# A nanobody against an OmpA-like domain

The target, an OmpA-like domain-containing protein from the Bacteroidota/Chlorobiota group: MRFIKNVRIAKGGVKYYDRVMQDGKIIANGIRFDVGKTTLKPESMGPINKIYKLMNKKPDLKFSVEGHTDSDGNDAANQTLSEGRAKVVMDKLVEMGISKDRLNSKGWGESKPIAGNDTPEGKANNRRVEFVLVK

The starting nanobody: QVQLVESGGGLVQAGGSLRLSCAASGSGTSLFVFGWYRQAPGKERELVAAILLIDGFTYYADSVKGRFTISRDNAKNTVYLQMNSLKPEDTAVYYCAAFRVSTKYSYWGQGTQVTVSS

The site centred on a target helix that includes D75 to K87, flanked by loops carrying G36 to T38, D70 to N74, and E110. The nanobody's CDR1 and CDR2 loops lay against the helix and the T38 loop, while CDR3 reached toward N74 and E110. Numbering is sequential along each chain and follows no antibody scheme. Mutations are always in the binder.

All structures and binding outcomes here were estimated by computation, and none was measured.

## The loops on either side of the helix

The first mutant combined D55W and Y105N. Binder D55 had hydrogen-bonded to target T38, including its backbone, while Y105 only grazed target N74. The pair was predicted to bind far more weakly, and no reliable pose emerged. Tryptophan is bulky and cannot accept hydrogen bonds as a carboxylate does, which may explain the loss, although Y105N could have contributed.

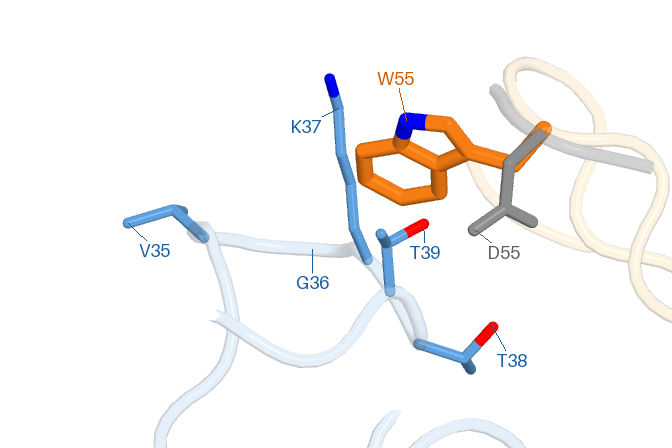
D55W laid onto the earlier pose near target K37 and T38, with the old side chain gray, the new one orange and target residues blue. Throughout, dashed lines are the polar contacts of just the one model drawn; the text goes by what most predictions agree on, which may be fewer bonds.

Next came F32Y with K104Q. F32 had rested against target G36, A77 and L81. K104 had lain along G73, hydrogen-bonded to N74 and the backbones of S71 and G73, and formed a salt bridge with E110. These mutations were expected to hurt, and the binder's placement became uncertain. Glutamine can donate hydrogen bonds but lacks the charge to pair with E110.

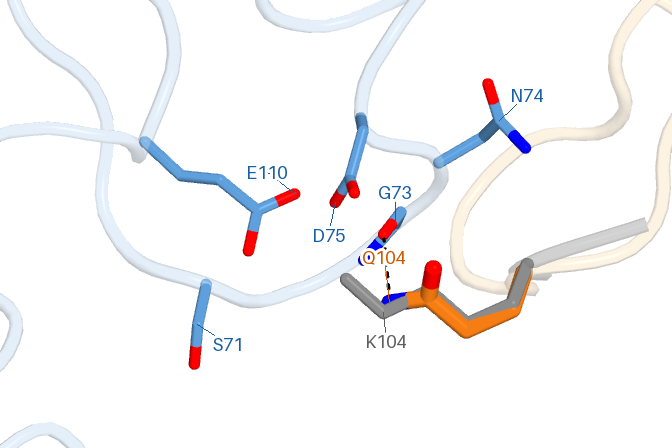
K104Q beside target S71, G73, N74 and E110.

K104N changed the same lysine, this time alongside S106H, at a serine that barely reached target N74. Weaker binding was predicted, without a dependable pose. Asparagine is both neutral and short, so it probably could not replace lysine's link to E110.

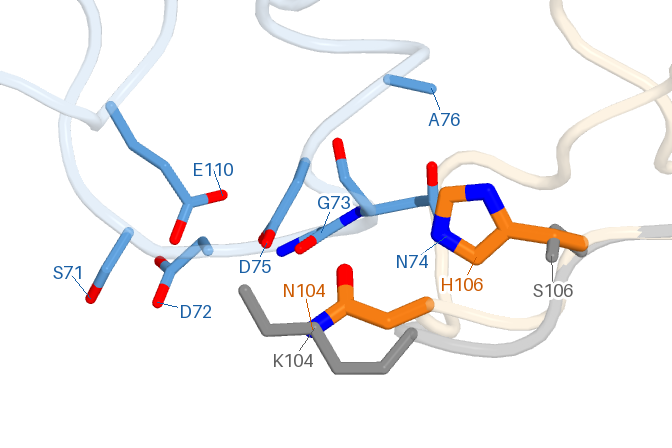
K104N and S106H laid onto the earlier pose near target S71 to A76 and E110.

D55S and S106Y altered the aspartate bonded to target T38 and the serine at the edge of N74. This mutant was predicted to bind much more weakly and could not be placed with confidence. Serine may be too short to reproduce aspartate's bonds, though the added bulk at 106 could also have mattered.

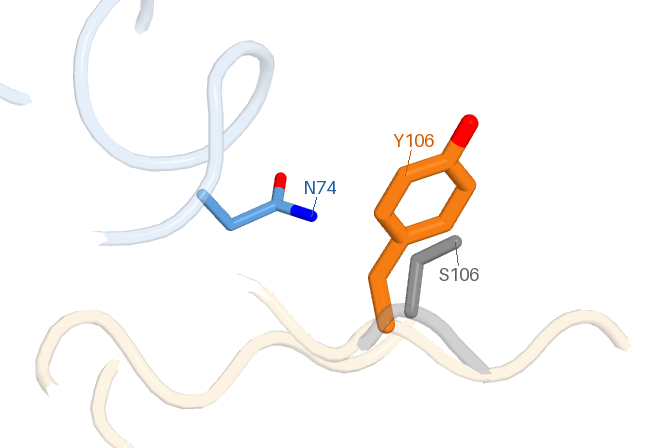
S106Y laid onto the earlier pose beside target N74.

Another mutant paired D55Y, again at the partner of target T38, with Y105P, at the tyrosine that brushed N74. The expected harm was large, and the model settled on no convincing complex. A ring at 55 may fit poorly against the target loop, and proline could have distorted CDR3 by restricting its backbone.

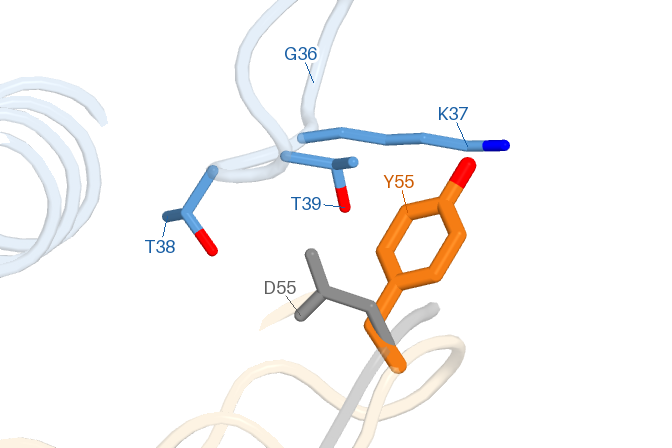
D55Y laid onto the earlier pose near target G36 to T39.

## The face of the helix

F57G and Y59D replaced two aromatic residues in CDR2. F57 had covered target T38, G84 and K87, and Y59 had leaned on E83. Predicted binding fell sharply, leaving no trustworthy pose. Glycine in a helix, like target G84, leaves a flat patch that a ring can cover, and that cover was probably lost. Aspartate at 59 may also have been repelled by E83.

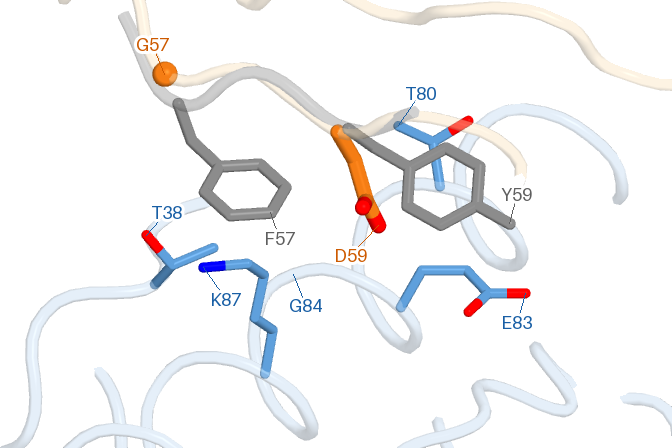
F57G and Y59D laid onto the earlier pose near target T38, E83, G84 and K87.

D55T with F57Y changed both the hydrogen-bond partner of target T38 and the ring over G84. Together they were expected to hurt badly, and the binding mode was unresolved. Tyrosine keeps the ring, whereas threonine gives up aspartate's charge and reach, so D55T seemed the likelier cause.

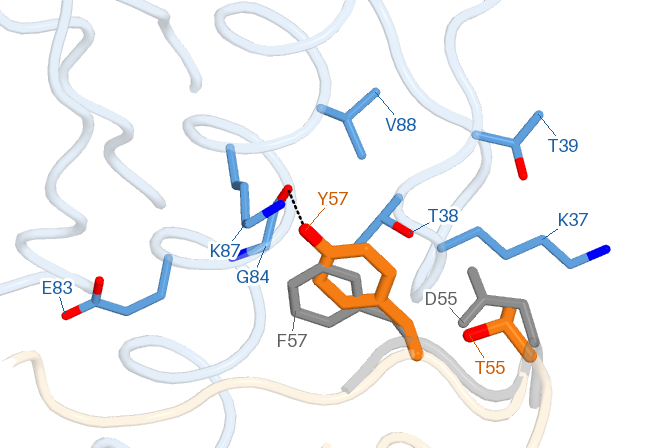
D55T and F57Y near target T38, G84 and K87.

F32P and F57K removed the phenylalanines lying against target G36, A77 and L81 and against T38, G84 and K87, respectively. The prediction was for far weaker binding, with no credible placement. Lysine at 57 would bring a positive charge close to target K87, and proline may have reshaped CDR1.

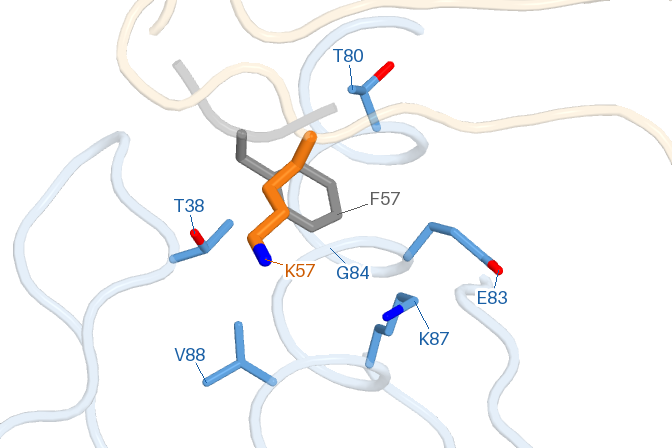
F57K near target T38, E83, G84 and K87.

## The charged edges of the site

I54D was tried with K104H. I54 had touched target K37, while K104 had joined the S71 to N74 loop to E110. The mutant was predicted to bind more weakly, and its pose was in doubt. Any attraction between the new aspartate and K37 was apparently not enough, and histidine, mostly uncharged at neutral pH, is a poor substitute for lysine in a salt bridge.

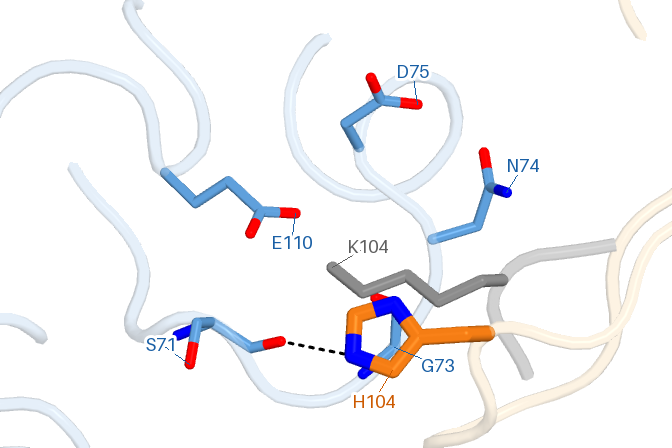
K104H beside target S71, G73, N74 and E110.

F57M and K104Y exchanged the ring over target G84 and the lysine paired with E110. This combination was expected to hurt and yielded no firm pose. Methionine is hydrophobic but offers no flat face, and tyrosine was another neutral replacement at 104, so either could have been responsible.

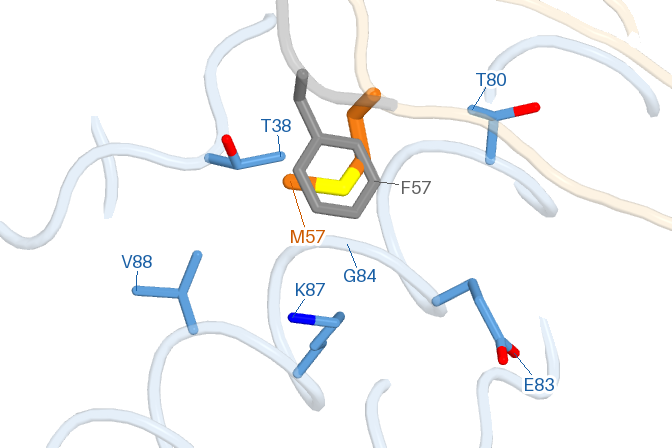
F57M near target T38, G84 and K87.

## CDR3 and the start of the helix

F99G and T103S both shrank CDR3 side chains. F99 had pressed against target N74, A76 and A77, and T103 had made a backbone-to-backbone hydrogen bond with N74. The mutant was predicted to bind far more tightly and became the best design so far. S103 kept the backbone bond, while G99 hardly reached N74. Elsewhere, binder V33 gained contact with target A76, L47 with Q79 and L52 with A77, while A50 left T80. Removing the ring may have let the helix settle against more of the nanobody, although the two mutations were not tested separately.

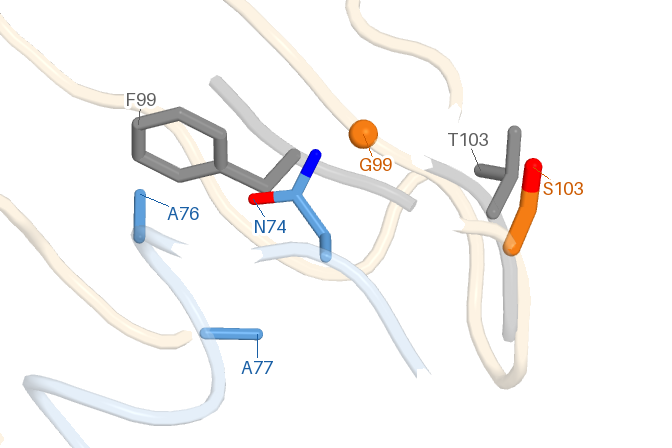
F99G and T103S near target N74, A76 and A77.

On this new background, D55E was combined with G99R. D55 now only skimmed target T38, as G99 did N74. Much weaker binding was predicted, and the complex could not be modelled reliably. Arginine may have refilled the space beside the helix, and glutamate, despite keeping the charge, may have been too long for position 55.

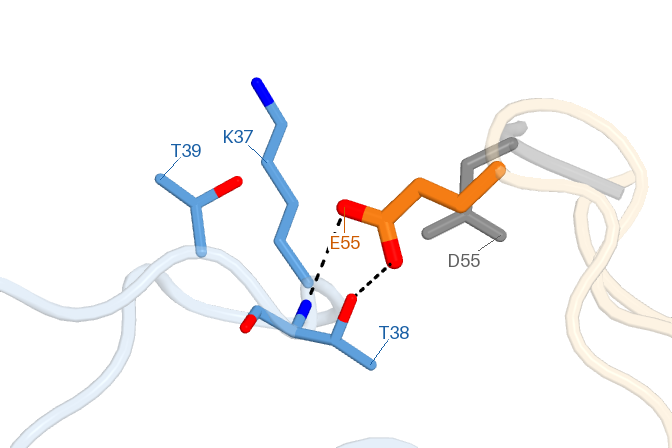
D55E near target K37, T38 and T39.

Y59Q and S103L came next. Y59 by then spanned target Q79, T80 and E83, and S103 held N74 through its backbone. These mutations were expected to hurt greatly, with no clear pose remaining. Glutamine lacks tyrosine's broad surface. Leucine could in principle keep a backbone bond, but its bulk may have displaced the loop.

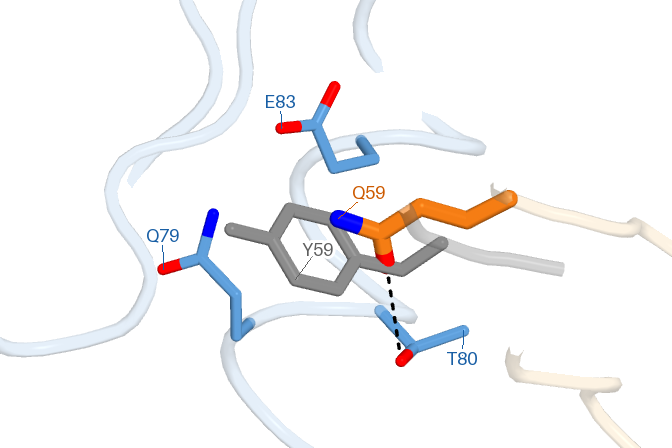
Y59Q beside target Q79, T80 and E83.

S102R and S106L replaced a serine that barely met target G73 and one that now hydrogen-bonded to N74. The pair was expected to help and was carried forward in the best design so far. R102 lay against target V35, and L106 against N74. Binder Y37 gained contact with target A76 and S103 added a backbone hydrogen bond to N74, while L52 lost A77. The longer side chains probably covered more of the target, outweighing the serine's lost bond.

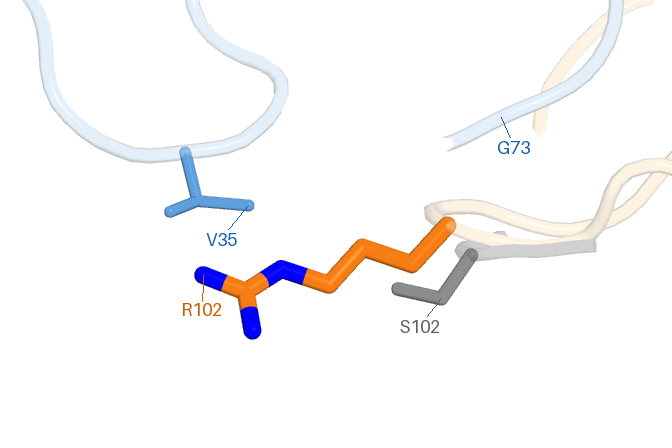
S102R near target V35 and G73.

## CDR1, CDR2 and the length of the helix

F32D was paired with T58R. F32 had still been resting on target G36, A77 and L81, whereas T58 had only slight contact with T80 and E83. This mutant was predicted to bind more tightly, making it the best design so far. D32 had no lasting target contact, and R58 merely brushed T80. However, binder D55 regained its bond to the backbone of target T38, and V101 met A77. The mutated residues' own contacts did not explain the gain; the loops may have shifted slightly.

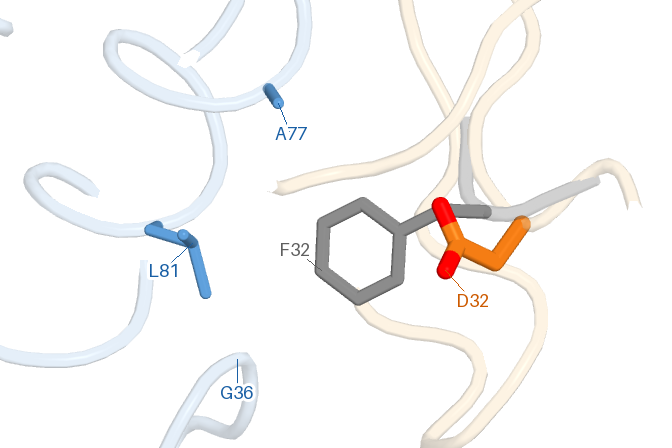
F32D near target G36, A77 and L81.

I54G and G99I removed the side chain touching target K37 and added one where glycine had no persistent contact. Predicted binding weakened greatly. G54 lost hold of the target. I99 reached N74, but binder V33 lost target A76, and binder Y37 lost its hydrogen bond and packing with D75. Isoleucine plausibly propped the helix away from the nanobody, so that one new contact cost others, though the loss at K37 may share the blame.

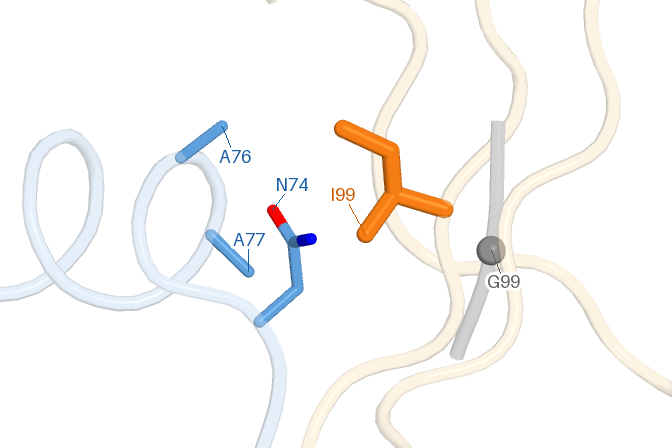
G99I near target N74, A76 and A77.

L52P and Y59I changed residues lying along the helix, L52 on target T80 and L81, and Y59 on Q79, T80 and E83. The mutant was expected to bind far more weakly, and its position on the target was uncertain. Proline may have bent CDR2, and isoleucine probably could not span the surface that tyrosine covered.

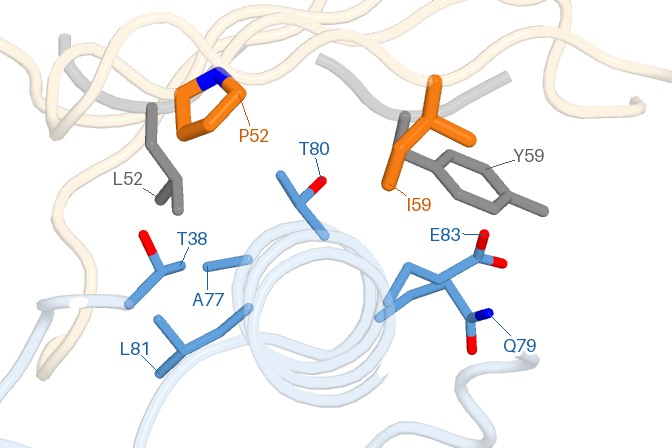
L52P and Y59I near target Q79, T80, L81 and E83.

F57Y was then combined with K104R. F57 had covered target E83, G84 and K87, while K104 lay on G73, bonded to the S71 and G73 backbones and paired with E110. Predicted binding was essentially unchanged, and neither mutation was kept. Y57 lay over T80, E83 and G84, and R104 reproduced the lysine's interactions. Keeping a ring and a positive charge was probably sufficient, which also supports D55T as the problem in the earlier F57Y mutant.

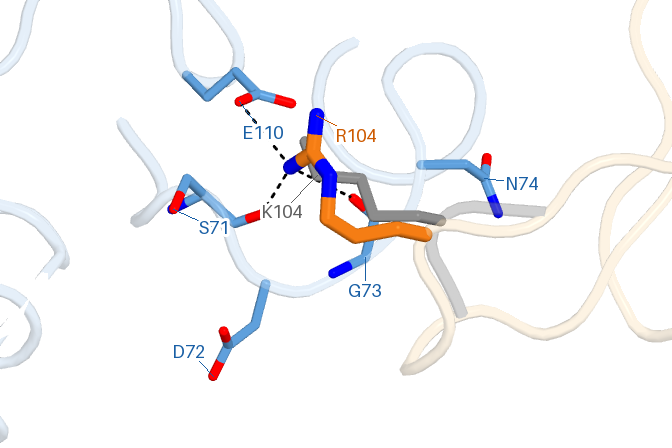
K104R beside target S71, G73, N74 and E110.

## The whole interface

The best design overall carried F32D, T58R, F99G, S102R, T103S and S106L. It was predicted to bind far more tightly than the starting nanobody, with a confidently modelled interface.

Its sequence: QVQLVESGGGLVQAGGSLRLSCAASGSGTSLDVFGWYRQAPGKERELVAAILLIDGFRYYADSVKGRFTISRDNAKNTVYLQMNSLKPEDTAVYYCAAGRVRSKYLYWGQGTQVTVSS

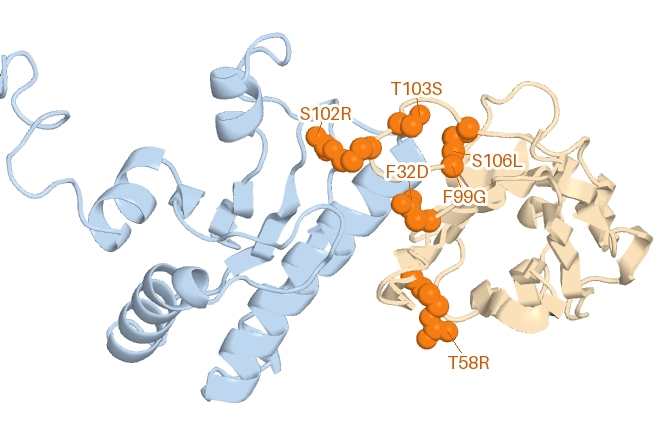
The final complex, with the target pale blue, the binder pale orange and side chains that differ from the start shown as orange spheres.

Because mutations came in pairs, preferences at single positions remain inferences. Along the target helix, the predictions favor broad, mostly hydrophobic cover: binder V33 and V101 at A77, L52 at T80 and L81, and aromatic rings at 57 and 59 over Q79 to K87. The framework joined in, with binder Y37 bonded to target D75, L47 against A76 and Q79, and K65 paired with E83. Glycine at 99 appeared to make room for this fit, while the ring at 32 proved dispensable in the later design.

At the flanking loops, the predictions favor specific polar partners. Position 104 suited a long, positive side chain, lysine or arginine, that could reach target E110 and the S71 and G73 backbones. Target N74 was held by the backbones of binder R100 and S103 and covered by L106, while R102 paired with target D72 in the final model. Across the site, aspartate at 55 suited target T38, with I54 against K37.

The changes to avoid, by these predictions, are bulk at 99, a neutral residue at 104, replacement of D55, loss of the rings at 57 or 59, and proline in the binding loops. Every mutant containing one of these was predicted to bind more weakly than the design it came from.